The target is a DUF4259 domain-containing protein from Actinomycetes. The site is a largely helical surface with adjoining loops, mixing charged, polar and hydrophobic side chains, and the binder is a 114-residue nanobody. All structures here are predicted, and every call on binding rests on computed assessments of their interfaces, not on measurement.

Target sequence: MGTWGTGPFDSDTAEDFLDELEERPASQRVAVIENTFRAAIEAAGSPNAPVLPEEVVAAAAVVAANVPAGSSFSWNEEYPDITEWLMKPIMPDLALTAIRALEMTLPADGWFWRSWVDAGEREEAQATIDSLRSVLRLVGES

Starting nanobody, numbered sequentially along the chain: DVQLQESGGGLVQAGGSLRLSCAASGSISSFFLMGWWRQAPGKEREFVARILGGGSTYLADSVKGRFTISIDSAENTLALQMNRLKPEDTAVYYCFAYESGLYWGQGTQVTVSS

This is the structural model for those sequences.
Amino acid sequence: MGTWGTGPFDSDTAEDFLDELEERPASQRVAVIENTFRAAIEAAGSPNAPVLPEEVVAAAAVVAANVPAGSSFSWNEEYPDITEWLMKPIMPDLALTAIRALEMTLPADGWFWRSWVDAGEREEAQATIDSLRSVLRLVGES
Amino acid sequence: DVQLQESGGGLVQAGGSLRLSCAASGSISSFFLMGWWRQAPGKEREFVARILGGGSTYLADSVKGRFTISIDSAENTLALQMNRLKPEDTAVYYCFAYESGLYWGQGTQVTVSS
Repeated sequence: MGTWGTGPFDSDTAEDFLDELEERPASQRVAVIENTFRAAIEAAGSPNAPVLPEEVVAAAAVVAANVPAGSSFSWNEEYPDITEWLMKPIMPDLALTAIRALEMTLPADGWFWRSWVDAGEREEAQATIDSLRSVLRLVGES
Repeated sequence: DVQLQESGGGLVQAGGSLRLSCAASGSISSFFLMGWWRQAPGKEREFVARILGGGSTYLADSVKGRFTISIDSAENTLALQMNRLKPEDTAVYYCFAYESGLYWGQGTQVTVSS
């Protein structure tokens, strides 16, 4: 995998994923996002790992953009209508699944974080993930 | 109910080529994301390549320039063309795809001898 920037949409991988998601009918987007998370969760320790970390993060960021606490993140400006991409309300089960997918894909002491060259950029990327989880917890705990 | 079936695996000498195919019972071009992962014995799974429904591709750095992922619409298959194979490419290769459902195959063995 190549390196990606500190925001959830800062890699070619994330951008390609979101561009394809944007082209899908709105009625299909939640299922695609849920399947992205389920694929990541099922693949923990398994040979069937069909999704990239950047795609899991991008999908989580779409969910976060569609709840009130996450609708004003600055990176949402890269996709102007992203706050309207998903049918509302966002169900708690989807938010909890997103959190679990992030944790399984990006363990705090895992290889993905150790591969970063610049420690400052790594810390910013970790803070981005923490922000997403915090927003998602507000929905998952309701 | 979609089924994915891999084929094309086998034994090949280093420097050789193989073409893996993944057949689907439904229209393969309708999936959001399709791709290939591999796992060598005693190692963690490794991403190989994926293609989005719109045609955008991404390949792992370890296979760039050697592998090509594509959709063969006439055969309704996802393909992985593997050239200049190395012993390090030895693994079970898994096809996957999703849109409204999540699907994967049982895997096909690729063995590259020196």

At the start, F32 in the binder's CDR1 lies against target F17, E20, L21, R24 and V32. CDR2 faces the target's acidic D16, E20 and E55, CDR3 gathers around target N35 and T36, and framework W37 meets the target loop at A49 and P50.

The first candidate combines G54→D and Y58→G in CDR2 with Y98→D in CDR3, and the predicted call is little change in binding. The nanobody docks differently, however. Y98 had packed against target N35, T36 and V51, whereas D98 hydrogen-bonds to target S134 and pairs with R137. The CDR2 positions lose their contacts with target E20 and L52. A tie in another pose says little about the original site, and the starting design stays.

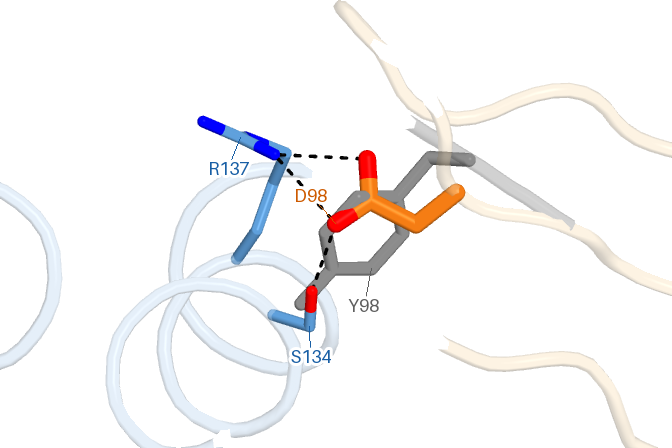
Y98→D near target S134 and R137, with the old binder laid onto the new pose, the old side chain gray, the new one orange and target residues blue. Here and below, any dashes link polar atoms that lie close in one sampled model; some don't hold up in repeat predictions, and the text doesn't count them.

In the computation, L33→F, Y58→F and F96→M, one in each CDR, weaken binding greatly. Binder L33 only grazed the target, while Y58 rested on target L52 and F96 on target P50. The mutant has no reliable placement, so the loss cannot be assigned to one mutation.

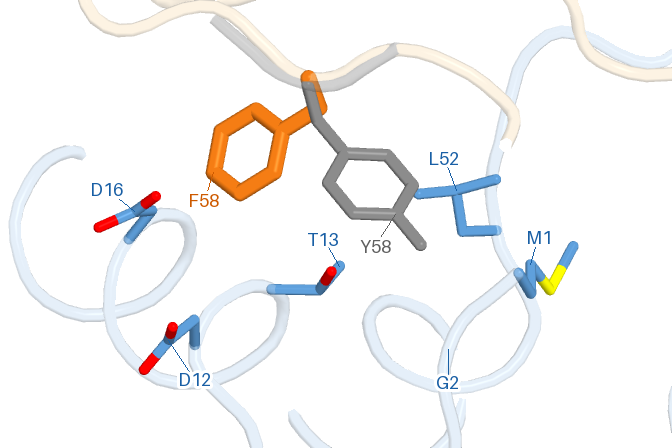
Y58→F laid onto the earlier pose, near target D12, T13, D16 and L52.

After L52→M in CDR2, the binder is expected to lose much of its affinity. The leucine lay against target D16 and E20; methionine reaches target F17 and the pose shifts. Binder F32 leaves target F17, E20 and L21 for N35, T36 and V51, suggesting that the compact leucine helps keep its neighbours in register.

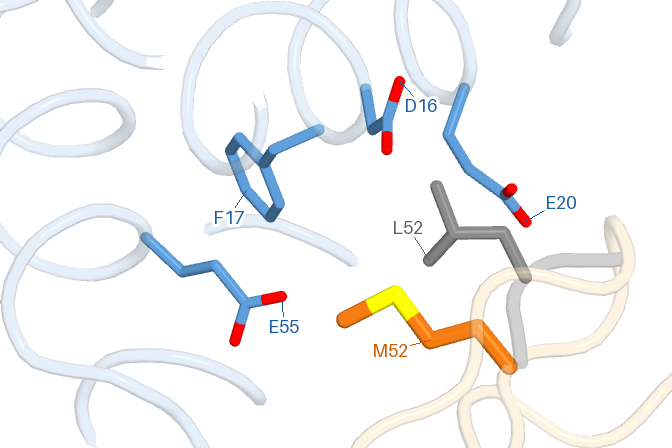
L52→M with target D16, F17, E20 and E55.

For S30→N in CDR1, the prediction is essentially no effect. Both residues hydrogen-bond to target R24 through the backbone, which probably explains why the swap matters so little. It is not kept.

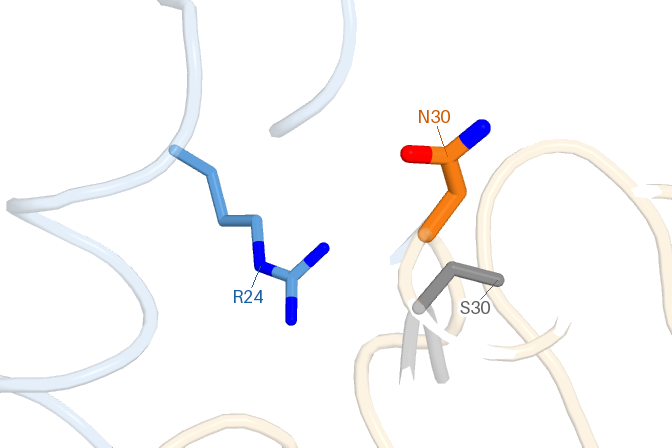
S30→N beside target R24.

Together, G53→Y and G54→A in CDR2 and E99→D in CDR3 are predicted to weaken binding severely. The G54 backbone had bonded to target E20, and E99 had a salt bridge to target R24 and a backbone bond to N35. No convincing pose remains. Crowding at the glycines is plausible, but this candidate does not separate the mutations.

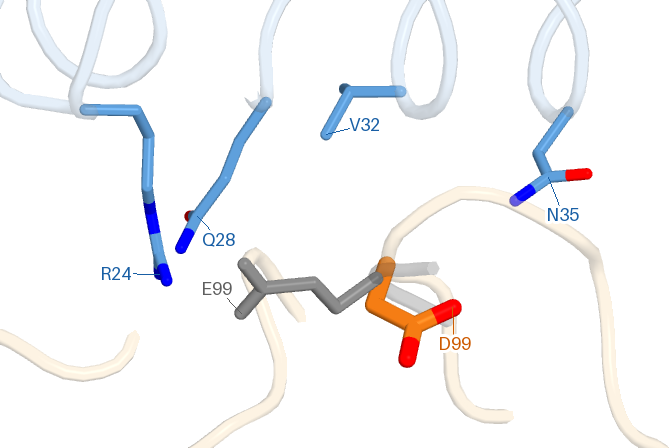
E99→D laid onto the earlier pose, with target R24, Q28, V32 and N35.

With S30→T, F32→L and E99→F, modelled affinity falls far below that of the best design so far. The binder gives up both the ring lying against target F17 and L21 and the charge paired with target R24. Either could matter, but the pose is too uncertain to tell.

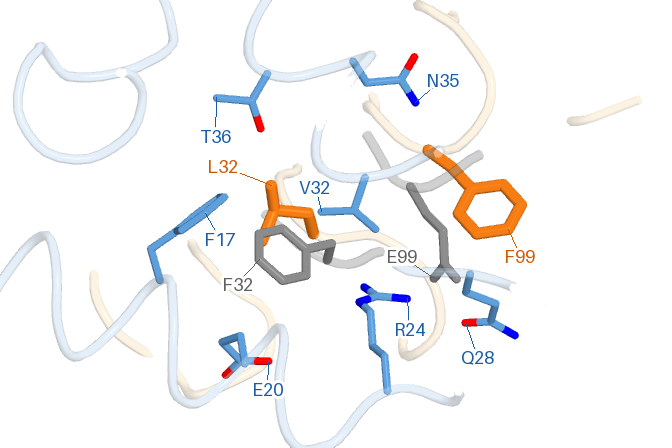
F32→L and E99→F among target F17, E20, R24, V32 and N35.

Next is S100→Y in CDR3, where the predicted call is about even. Serine's backbone hydrogen bond to target N35 gives way to tyrosine packing against target Q28. The trade may simply cancel out, and serine stays.

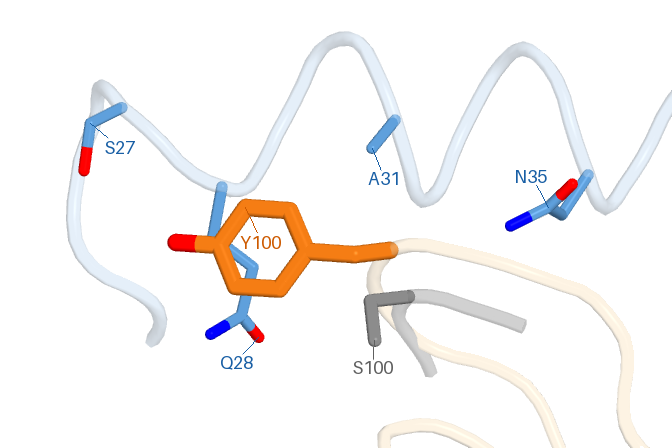
S100→Y with target S27, Q28, A31 and N35.

The computation has L33→I, L52→M and S56→D weakening binding sharply, with no dependable pose. The methionine was already unfavourable alone. In addition, binder S56 had hydrogen-bonded to target D16, and an aspartate there would presumably be repelled.

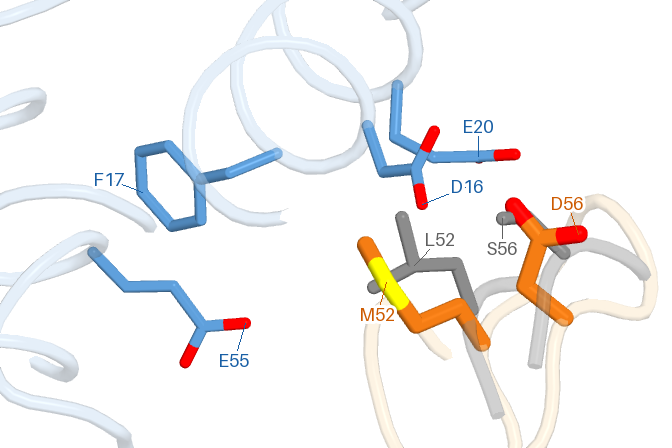
L52→M and S56→D with target D16, F17, E20 and E55.

After L33→P in CDR1, expected affinity is on a par with the best design so far. Proline, like leucine, only brushes the target, but the pose shifts. Binder F32 and G53 gain backbone bonds to target N35 and E20 respectively, while F32 loses target L21 and binder Y98 loses its bond to target T36. Gains and losses seem to balance, and the mutation is set aside.

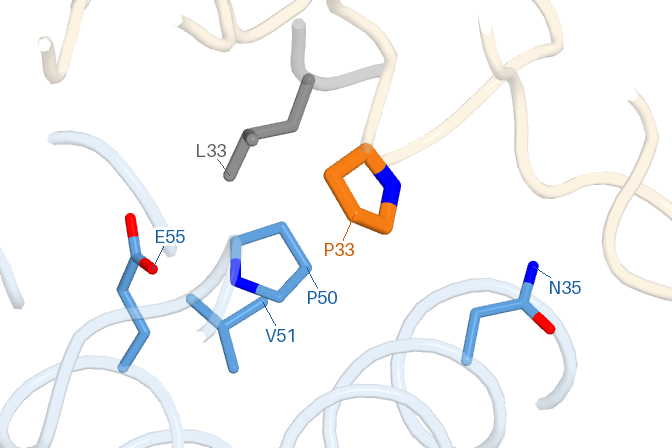
L33→P near target N35, P50, V51 and E55.

For F32→Y, the prediction is a large reduction in binding. Phenylalanine sat among target F17, L21 and V32, flanked by E20 and R24, and the tyrosine version finds no settled pose. Since only a hydroxyl is added, the pocket probably lacks the room or a suitable partner for it.

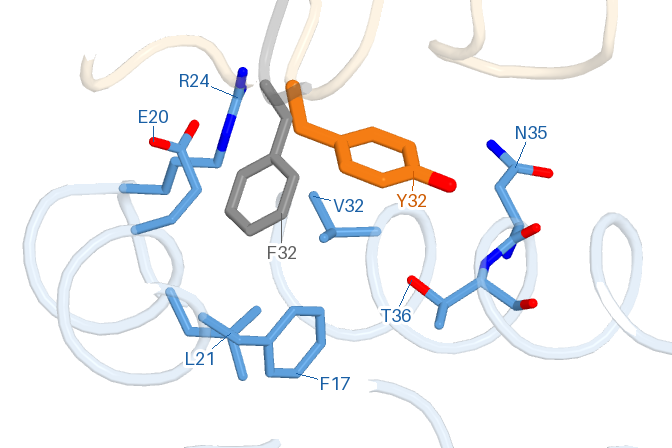
F32→Y among target F17, E20, L21, R24 and V32.

S56→K in CDR2 is predicted to weaken binding. Lysine replaces the hydrogen bond to target D16 with a salt bridge, but the pose shifts. Despite some new contacts, binder F32 loses target L21, binder L52 loses target D16, and binder Y98 no longer bonds to target T36. The charge pair apparently does not repay that disturbance.

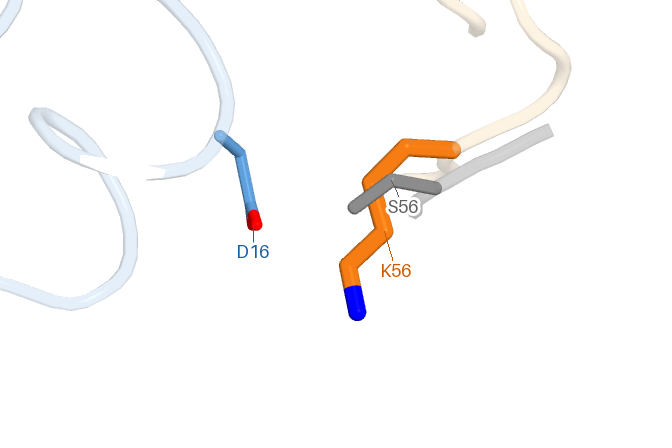
S56→K beside target D16.

Following Y98→K, the binder shows a large computed loss of affinity and cannot be placed with confidence. Tyrosine covered target N35, T36 and V51 and hydrogen-bonded to T36. A charged side chain seems a poor substitute on this patch, consistent with the earlier D98 candidate docking elsewhere.

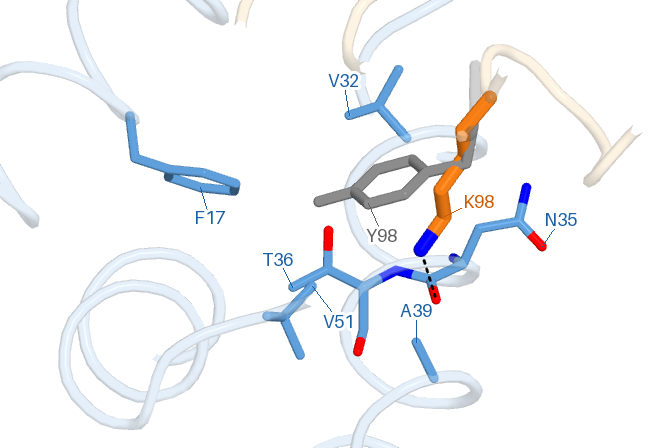
Y98→K with target N35, T36, A39 and V51.

With F32→Q, the predicted call is much poorer binding. A flexible amide replaces the ring that lay against target F17, L21 and V32, and no trustworthy pose emerges. Alongside the tyrosine result, this suggests the pocket prefers a nonpolar ring.

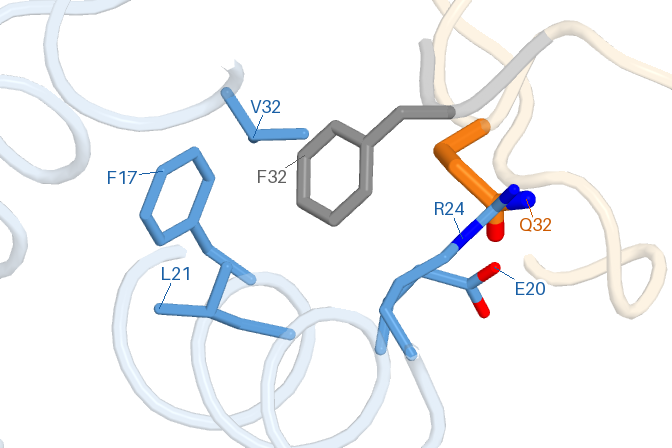
F32→Q laid onto the earlier pose, with target F17, E20, L21, R24 and V32.

In the model, R50→F, Y58→I and F96→P weaken binding greatly. The salt bridge from binder R50 to target E55 disappears, as does the packing on target L52 and P50. The nanobody adopts another pose, with F50 against target I41 and R100, I58 against target R38, and P96 making no lasting contact. The starting sequence is still the best design so far.

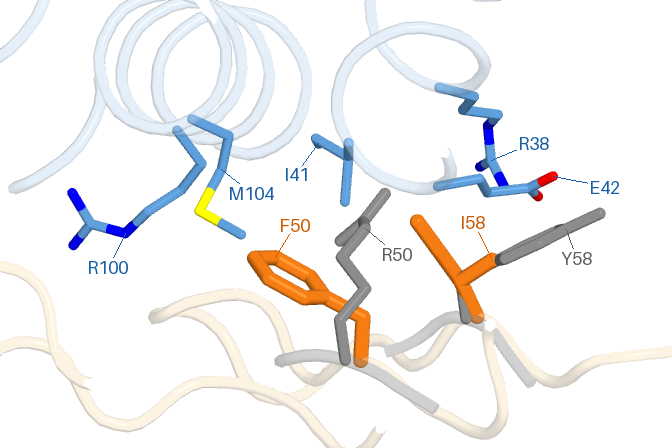
R50→F and Y58→I near target R38, I41 and R100, with the old binder laid onto the new pose.

After G53→S in CDR2 with S100→V and L102→Q in CDR3, the binder shows a large predicted gain in affinity. Glycine scarcely reached target E20 and R24, whereas serine hydrogen-bonds to both. V100 keeps the backbone bond to target N35 and adds packing on Q28 and A31. Q102 exchanges leucine's contact with target A39 for packing and a hydrogen bond at N35.

The pose also shifts, bringing framework F47 onto target A49 and P50, while binder L52 loses its packing on target D16 and binder S56 its hydrogen bond there. No single mutation can take the credit, and all three are carried forward.

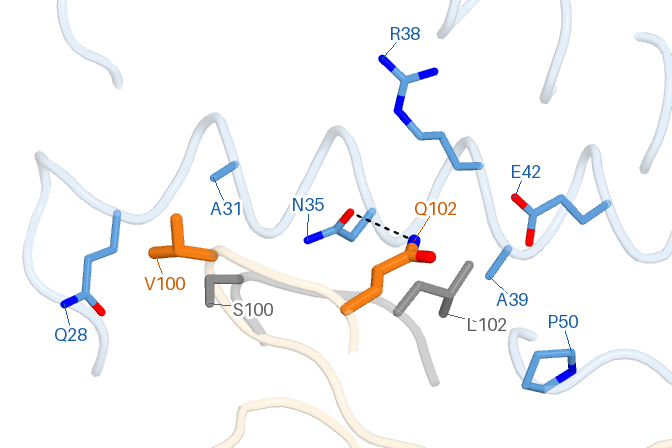
L102→Q and S100→V with target Q28, A31, N35 and A39.

On this new background, L52→Y is predicted to reduce binding heavily. Leucine touched target E20; tyrosine spreads over target D16, F17 and E20 and hydrogen-bonds to E55. Yet binder F47 comes away from target N48, A49 and P50. The larger ring may win local contacts at the framework's expense, and leucine stays.

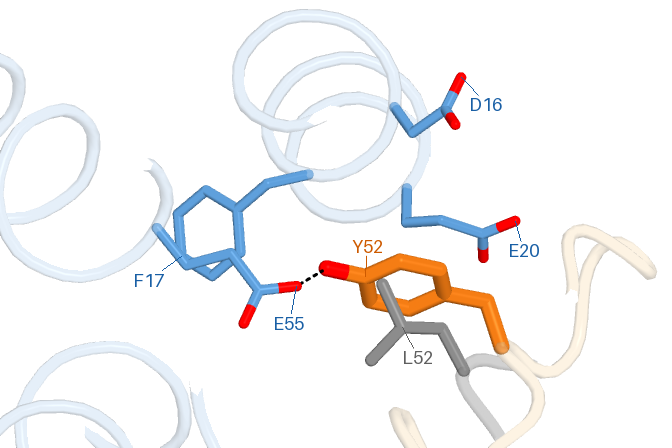
L52→Y with target D16, F17, E20 and E55.

Made alone on the best design so far, E99→D is computed to strengthen binding, and it is kept. Both residues make the same backbone bond to target N35, and the starting salt bridge to target R24 is already absent, so the contacts do not explain the gain. The earlier loss involving this mutation may have come from G53→Y and G54→A, although the background also differed.

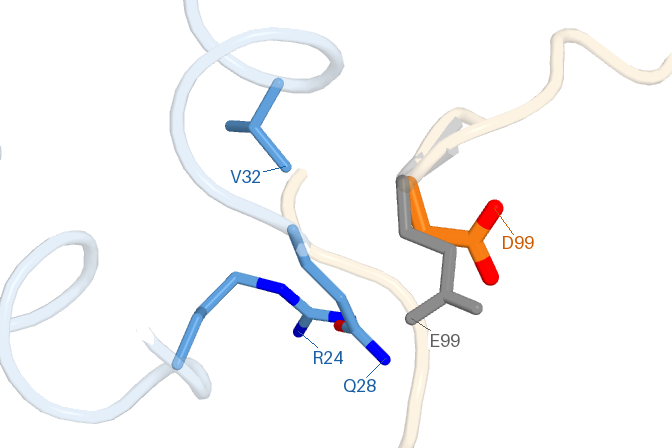
E99→D with target R24, Q28 and V32.

The overall best design carries G53→S, E99→D, S100→V and L102→Q. It is predicted to bind far better than the start, with a confidently modelled interface.

Final sequence: DVQLQESGGGLVQAGGSLRLSCAASGSISSFFLMGWWRQAPGKEREFVARILSGGSTYLADSVKGRFTISIDSAENTLALQMNRLKPEDTAVYYCFAYDVGQYWGQGTQVTVSS

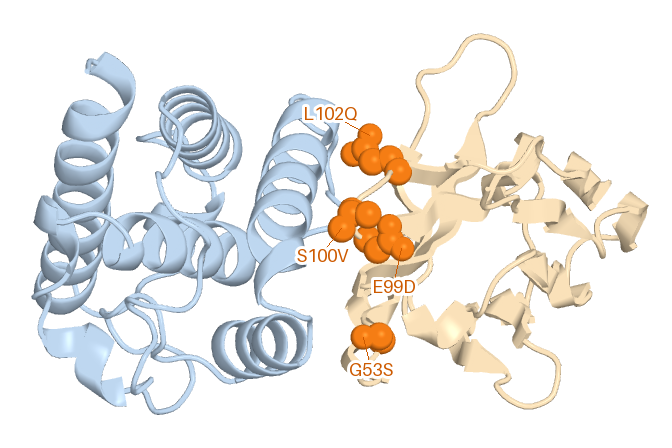
The whole final complex, with the target pale blue, the binder pale orange and the side chains that differ from the start as orange spheres.

For this target, the predictions favor a binder anchored by two rings: F32 in the pocket around target F17, L21 and V32, and Y98 over target N35 and T36. In CDR2 they favor leucine at 52 and the small S53 and G54 against target E20, with R50 paired to target E55. In CDR3, aspartate is preferred to glutamate at 99, and D99, V100 and Q102 surround target N35, with the valine also covering target Q28 and A31. The support for S53, V100 and Q102 applies to them as a set. Framework W37 and F47 complete the modelled interface on the target loop around P50.

The predictions argue against polar replacements at binder position 32, lysine at 56 or 98, and longer or bulkier side chains at 52. They also suggest caution over any new salt bridge or hydrogen bond that pulls the binder's aromatic residues out of their packing.